The binder covers a surface of the DUF4864 domain-containing protein from Chloroflexota that spans a group of strands, neighbouring helices and a loop, mixing hydrophobic and charged side chains.

Target sequence: MFQPPEPLYDAYPDPGLLAADVVSLQLDALQNNDLMPDDAGIRIAYRFASPNNRAATGDLERFIALVKNPLYAPLIGFDRAELGQAHIALGLDEAWQQVWIVRRIDGTAGFRWVLSRPQRGDFAGCWLVDAVVRTK

The starting design is a 66-residue minibinder with an N-terminal loop and two helices: MKSPDEFDMSPEEAAENLSFALMLMEDFFKEDGKDEEKAKAVIKFFLKYLKAILEILEESKKQEKQ

Computed backbone of the complex, before any changes:
């Protein structure tokens, strides 16, 4: 029986996670997606999508289909990710981070993670992913 | 191996990213366009998407001027 790492199954929005931790958790989940049943990696990644992101990308089933779109599919089962510096805005509640995805077969793809941390509500203090923009 | 901080985005790549975001907005207006609160959320998503594209393009422009 495959047992995914406990951090992935326990990966939920949490005020103790830095913006870079959220990016790394989503990348780990997506990297291992095909080693888990039912697209569990993408489902874990969805936990961190902000309300505005979910409004645009839709419910979980639509989100899974969008991640499998050719623009984003390089994120699934990639060989290695290289992360740039996390950039935190002066207000300390907005961040972005560049990611290079390296795949042995398809070469390198680039993505920019855009995150925010709400001050109120159920996710107060938690970094959430507002968008992931394909950059190369 | 490329440095993660050495990105530039060509106009063609920016157009592809914009087209993807517009597709999401079109799908929303086709299905749920009269839901005011959801429309605001989708617009906020699109603005963040465009801001990221603009910032990447501006970064490339500054490097060319130096």
């Amino acid at each position: 029986m495959f047992q995914p790492p406990e951090p992935l199954y326990d990966a939920y929005p949490d005020p103790g996670l830095l913006a870079a931790d959220v990016v790394s958790l989503q990348l780990d989940a997506l990297q291992n997606n095909d080693l888990m049943p039912d697209d569990a990696g993408i489902r874990i990644a969805y936990r961190f999508a902000s309300p505005n992101n979910r409004a645009a990308t839709g419910d979980l089933e639509r989100f899974i289909a969008l991640v499998k779109n050719p623009l984003y599919a390089p994120l699934i089962g990639f060989d290695r990710a290289e992360l740039g510096q996390a950039h935190i805005a002066l207000g300390l509640d907005e961040a972005w981070q560049q990611v290079w995805i390296v795949r042995r077969i398809d070469g390198t793809a680039g993505f920019r993670w855009v995150l925010s941390r709400p001050q109120r509500g159920d996710f107060a203090g938690c970094w959430l992913v507002d968008a992931v923009v394909r950059t190369k | 191996m490329k440095s993660p901080d050495e990105f530039d985005m060509s106009p063609e790549e920016a157009a592809e990213n914009l087209s993807f975001a517009l597709m999401l907005m079109e799908d929303f207006f086709k299905e749920d366009g009269k839901d005011e609160e959801k429309a605001k959320a989708v617009i906020k998503f699109f603005l963040k998407y465009l801001k990221a594209i603009l910032e990447i393009l501006e970064e490339s422009k500054k490097q060319e001027k130096q």

Nothing here is measured in a lab: structures and outcomes alike are computed predictions. Each candidate adds mutations to the incumbent, the best design so far, and they carry forward only if it takes the incumbent's place.

Our model suggests that S3T/P4A/V42I hinders recognition of the target. In the incumbent, binder Pro4 rests on target Glu82, Leu83 and Trp100, binder Ser3 grazes that tryptophan, and binder Val42 meets target Ala55 and Ala56. The candidate cannot be placed reliably, so the damaging change is unidentified.

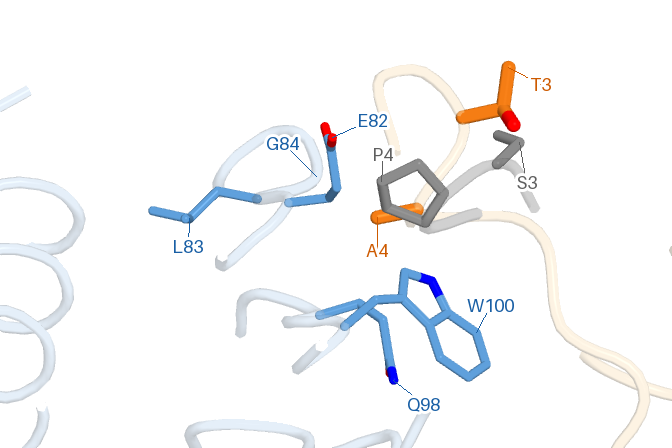
P4A and S3T near target Glu82, Leu83 and Trp100, with old side chains gray, new ones orange and target residues blue. Each close-up shows one of several predicted models, with close polar atoms joined by dashes; the text follows the consensus of the predictions, so the two can differ.

Introduce E16Q/Y49K and you get a decline in predicted binding, with no dependable docking arrangement. Binder Glu16 only brushes target Leu71, whereas binder Tyr49 hydrogen-bonds to target Tyr72 and lies against target Val133. A charged lysine may suit that hydrophobic spot poorly, though neither mutation is tested alone.

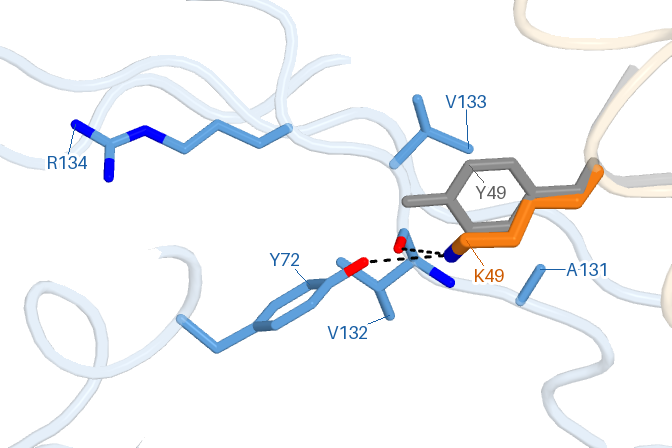
Y49K beside target Tyr72 and Val133.

After D5P, computed binding remains comparable. In the binder's loop, Asp5 skims target Gly84, Gln85 and His87, while proline finds no lasting partner. Those light contacts appear dispensable, but the incumbent stays.

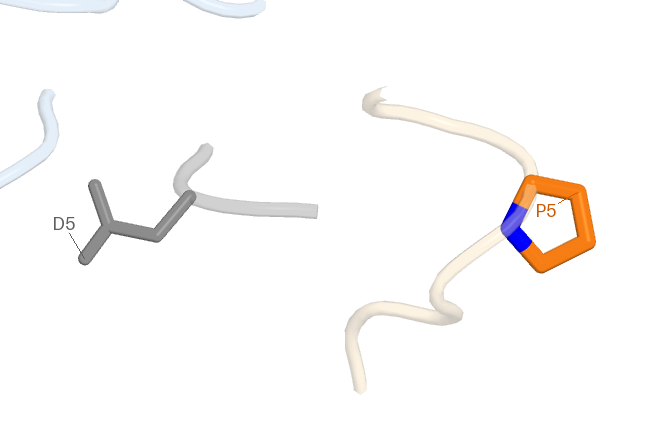
D5P, with the old binder laid onto the new pose and no target residue near enough to draw.

Set against the incumbent, the K2R variant is indistinguishable in modelled binding. Both side chains are positive, and neither consistently reaches the target from this end of the loop.

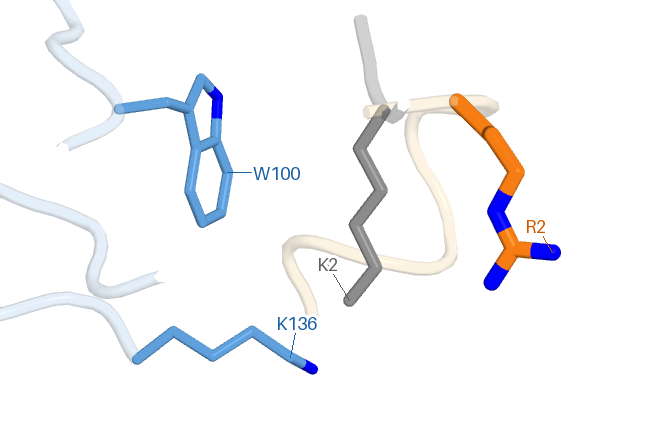
K2R with target Trp100 and Lys136.

According to the prediction, E13I makes the binder far better at holding the target. In the binder's first helix, Glu13 lies against target Lys136; isoleucine keeps that contact and adds target Arg134. Both target residues have long hydrocarbon stems beneath their charges, which plausibly favor a hydrophobic neighbour. Binder Phe20 also gains target Asn69, and binder Phe45 gains target Asp130. This candidate becomes the incumbent.

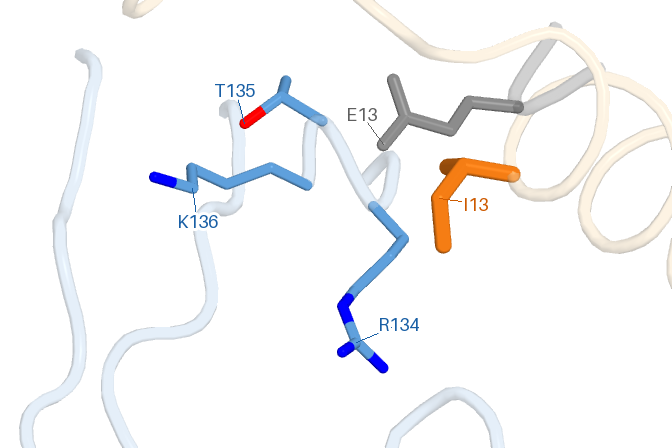
E13I beside target Arg134, Thr135 and Lys136.

The model suggests that N17M/K44S impairs recognition. Binder Asn17 hydrogen-bonds to the backbone of target Arg134; methionine trades that bond for packing against target Leu71, Val133 and Arg134. Serine at binder position 44 scarcely reaches target Asn52, the lysine's partner, and binder Phe20 loses target Asn69 and Leu71. Either mutation could be responsible.

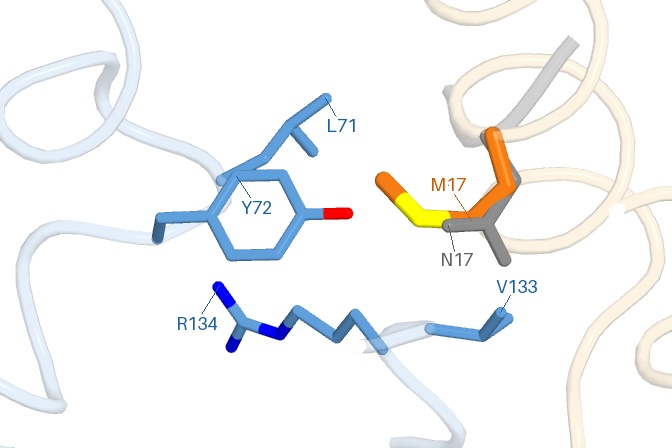
N17M among target Leu71, Tyr72, Val133 and Arg134.

Introduce A52P and predicted binding falls. Binder Ala52 lightly touches target Val114 and Val133, but proline holds neither. The binder shifts, and its Ala41, Lys44 and Phe45 lose contacts at target Asn52 and Asn53. Proline lacks the backbone hydrogen used in helical bonding, so it probably distorts the second helix.

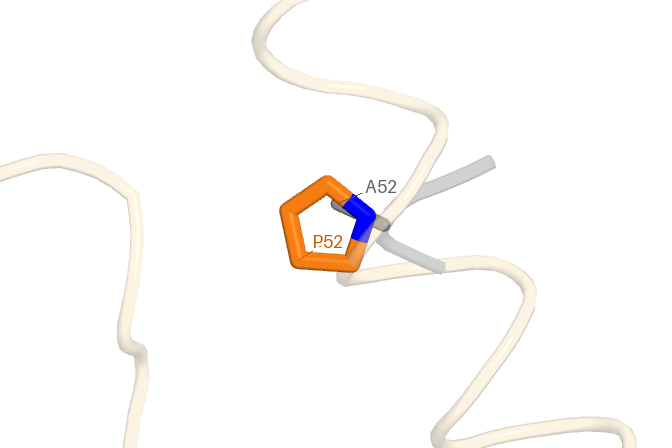
A52P, with the old binder overlaid on the new pose and no target residue within drawing range.

After K38W/F45S/I56H, computed binding deteriorates sharply, and no trustworthy complex emerges. In the incumbent, binder Phe45 nestles among target Asn52, Asn53, Ala56, Asp130 and Ala131. Removing its ring is a likely cause, but the candidate also replaces binder Lys38, which meets target Ala55, and binder Ile56, which meets target Arg112, Val133 and Thr135.

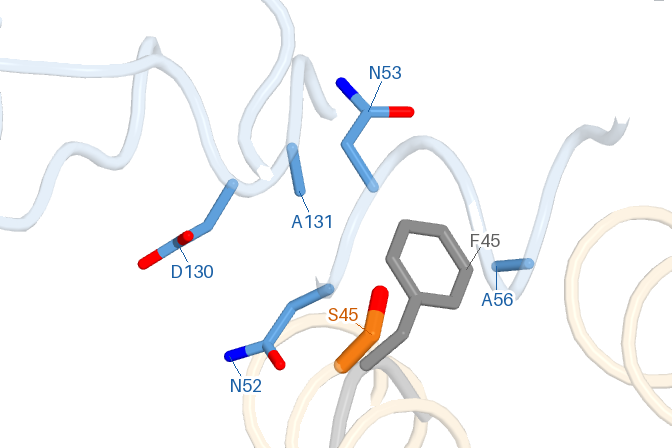
F45S among target Asn52, Asn53, Ala56, Asp130 and Ala131.

The E31D/E59P variant proves inferior to the incumbent in modelled binding. Binder position 31 has no regular partner with either acid. Proline at 59 removes a salt bridge to target Arg112, and the hydrogen bond between binder Tyr49 and target Tyr72 disappears too. A disturbed helix may matter more than either lost bond.

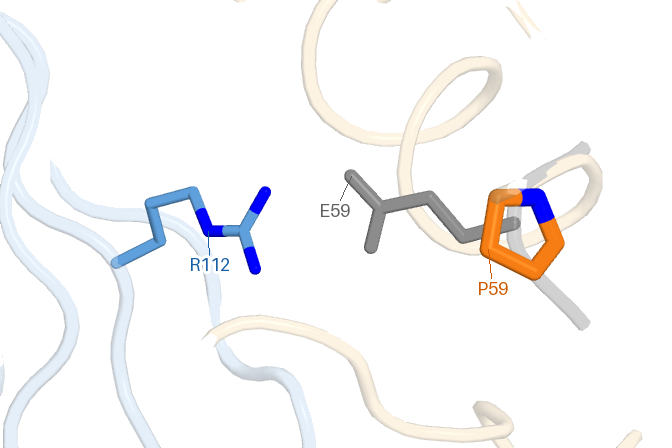
E59P near target Arg112.

The prediction is that D8E/N17R makes the binder far worse at holding the target. Either acid at binder position 8 only skims the end of the target chain. Binder Arg17 keeps the backbone hydrogen bond to target Arg134 but brings two positive charges together, while binder Ile13 loses target Arg134 and Lys136. Repulsion and crowding are reasonable suspects.

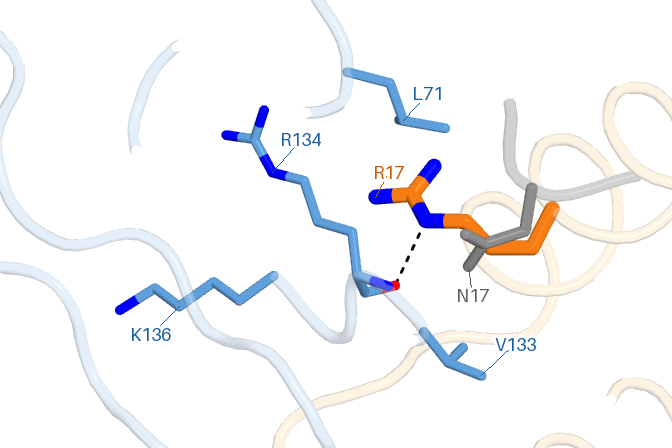
N17R beside target Leu71, Val133, Arg134 and Lys136.

Our model suggests that Y49F/A52T enhances recognition. Binder Phe49 still covers target Val133, although it lacks the hydroxyl that bonded to target Tyr72. Where alanine made only glancing contact, binder Thr52 settles against target Arg112, Val114 and Val133, and binder Lys48 now reaches that same Val114. Fuller packing may outweigh the lost bond, but the credit belongs to the pair, and both enter the incumbent.

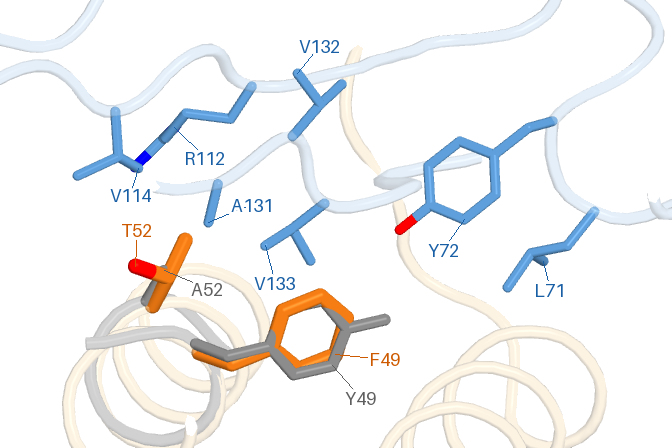
Y49F and A52T with target Tyr72, Arg112, Val114 and Val133.

Introduce I13F/A41R and you get no real shift in predicted binding. Binder Phe13 retains isoleucine's partners and adds target Leu71. Binder Arg41 keeps alanine's contact with target Asn52, hydrogen-bonds to it, and reaches target Pro51 and Ala55. The contacts do not explain why this brings no gain, and neither mutation is kept.

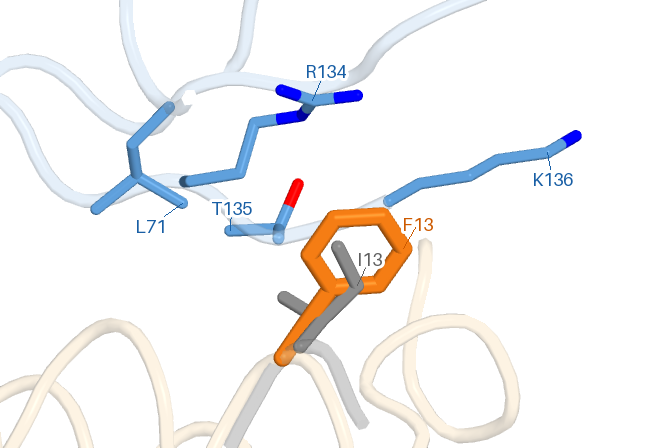
I13F near target Leu71, Arg134 and Lys136.

With D8E alone, computed binding stays about level. Both acids graze target Thr135 and Lys136. This points to N17R as the cause of the earlier large decline, although the incumbent has changed since then.

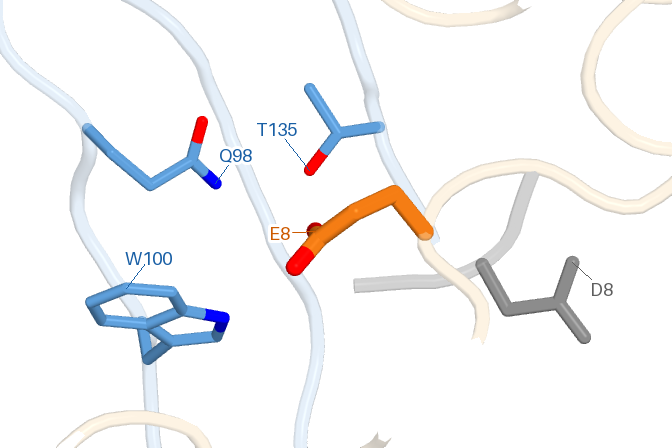
D8E with target Gln98, Trp100 and Thr135.

The I53V variant matches the incumbent in modelled binding. Either side chain only brushes target Val133, so losing a methyl group seems to cost little.

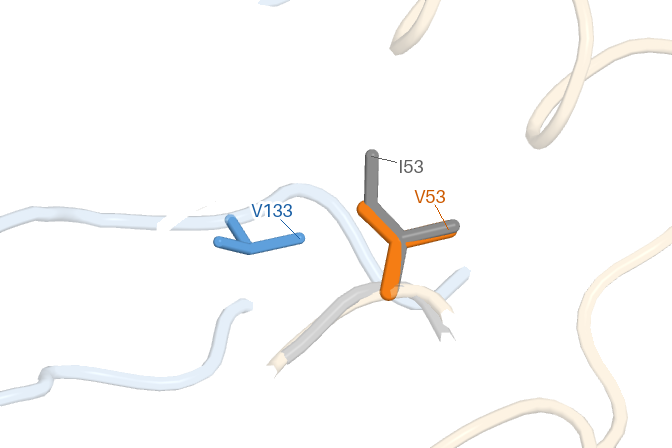
I53V beside target Val133.

According to the prediction, I53V/I56N/E58Q gives the binder a better hold. Binder position 53 still grazes target Val133, and position 58 remains without a partner. Binder Asn56 touches target Arg112 and Thr135 more lightly than isoleucine does, and binder Glu59 loses its salt bridge. Meanwhile, binder Glu6 settles against target Trp96 and Gln98 and gains a backbone hydrogen bond with target Arg112, so the benefit may come through the loop. Since I53V alone is neutral, the other mutations or the combination probably account for it. All three join the incumbent.

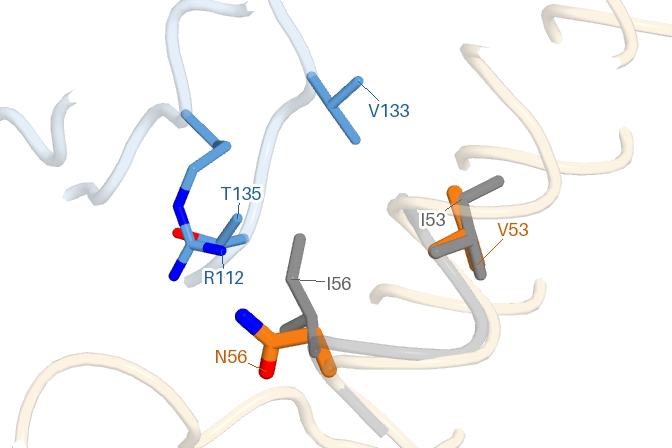
I56N and I53V near target Arg112, Val133 and Thr135.

The model indicates that M25Y/K61I hinders recognition. Neither binder position engages the target consistently, before or after, so the contacts leave this result unexplained.

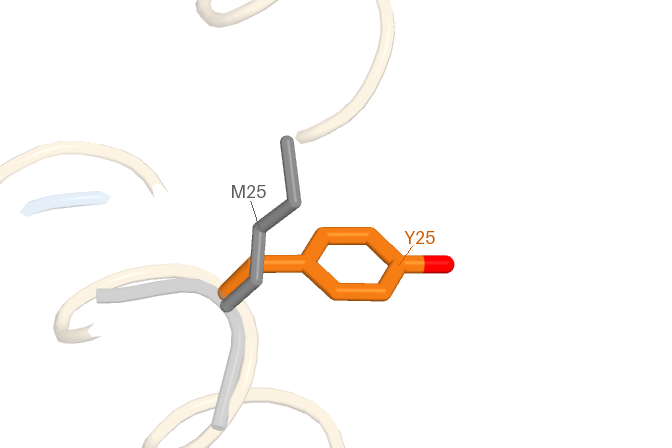
M25Y, with no target residue close enough to draw.

Introduce M9A/L24S and predicted binding drops steeply. Binder Met9 lies on target Thr135, which alanine hardly reaches, and binder Leu24 covers target Leu66, which serine leaves. The salt bridge from binder Asp27 to target Arg62 also goes, and new contacts from binder Asp8 and Ser10 do not compensate. Lost hydrophobic packing is the likely cause, at either site or both.

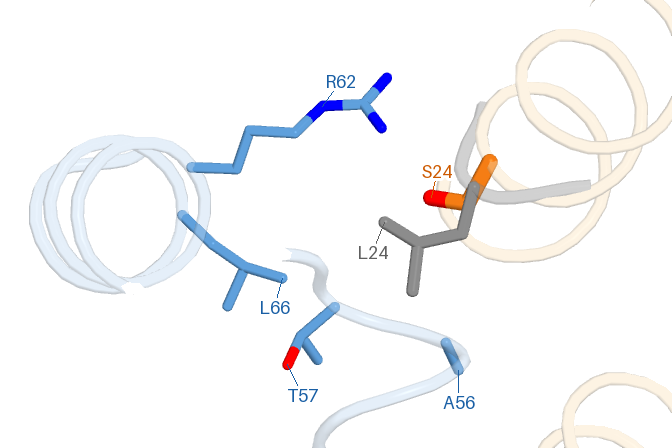
L24S with target Ala56, Thr57, Arg62 and Leu66.

The best design overall carries E13I/Y49F/A52T/I53V/I56N/E58Q. Its interface is confidently modelled, and it is predicted to bind far better than the starting design.

Final sequence: MKSPDEFDMSPEIAAENLSFALMLMEDFFKEDGKDEEKAKAVIKFFLKFLKTVLENLQESKKQEKQ

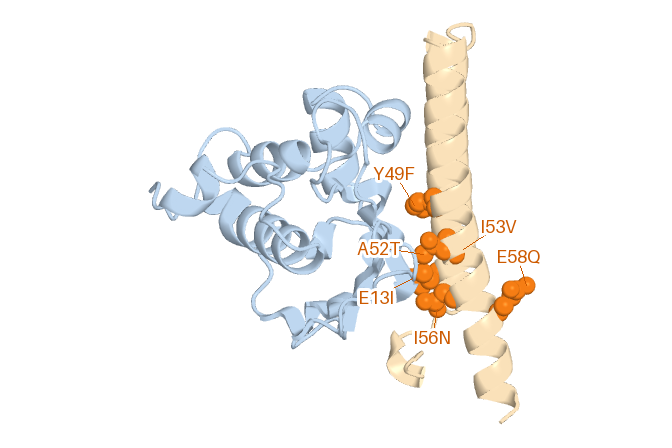
The whole final complex, with the target pale blue, the binder pale orange and side chains that differ from the start as orange spheres.

For this target, the predictions favor hydrophobic packing from both binder helices, supported by a few polar contacts. The clearest evidence is for a hydrophobic side chain at binder position 13, against the stems of target Arg134 and Lys136. Along that helix, they favor a small, neutral hydrogen-bonding residue at 17 and retain binder Phe20 and Leu24 over the patch around target Leu66 and Leu71. On the second helix, they favor aromatic rings at 45 and 49 and threonine at 52, covering the target's Asn52 region and Val133. Salt bridges join binder Asp8, Asp27 and Lys48 to target Lys136, Arg62 and Asp130, respectively, while binder Glu6 and Phe7 lie against target Trp96.

The predictions argue against proline in the second helix, positive charge at binder positions 17 or 49, and shrinking binder Leu24 or Phe45 to serine. Apart from E13I and A52P, these preferences come from grouped mutations or modelled contacts alone, so they remain tentative for any single position.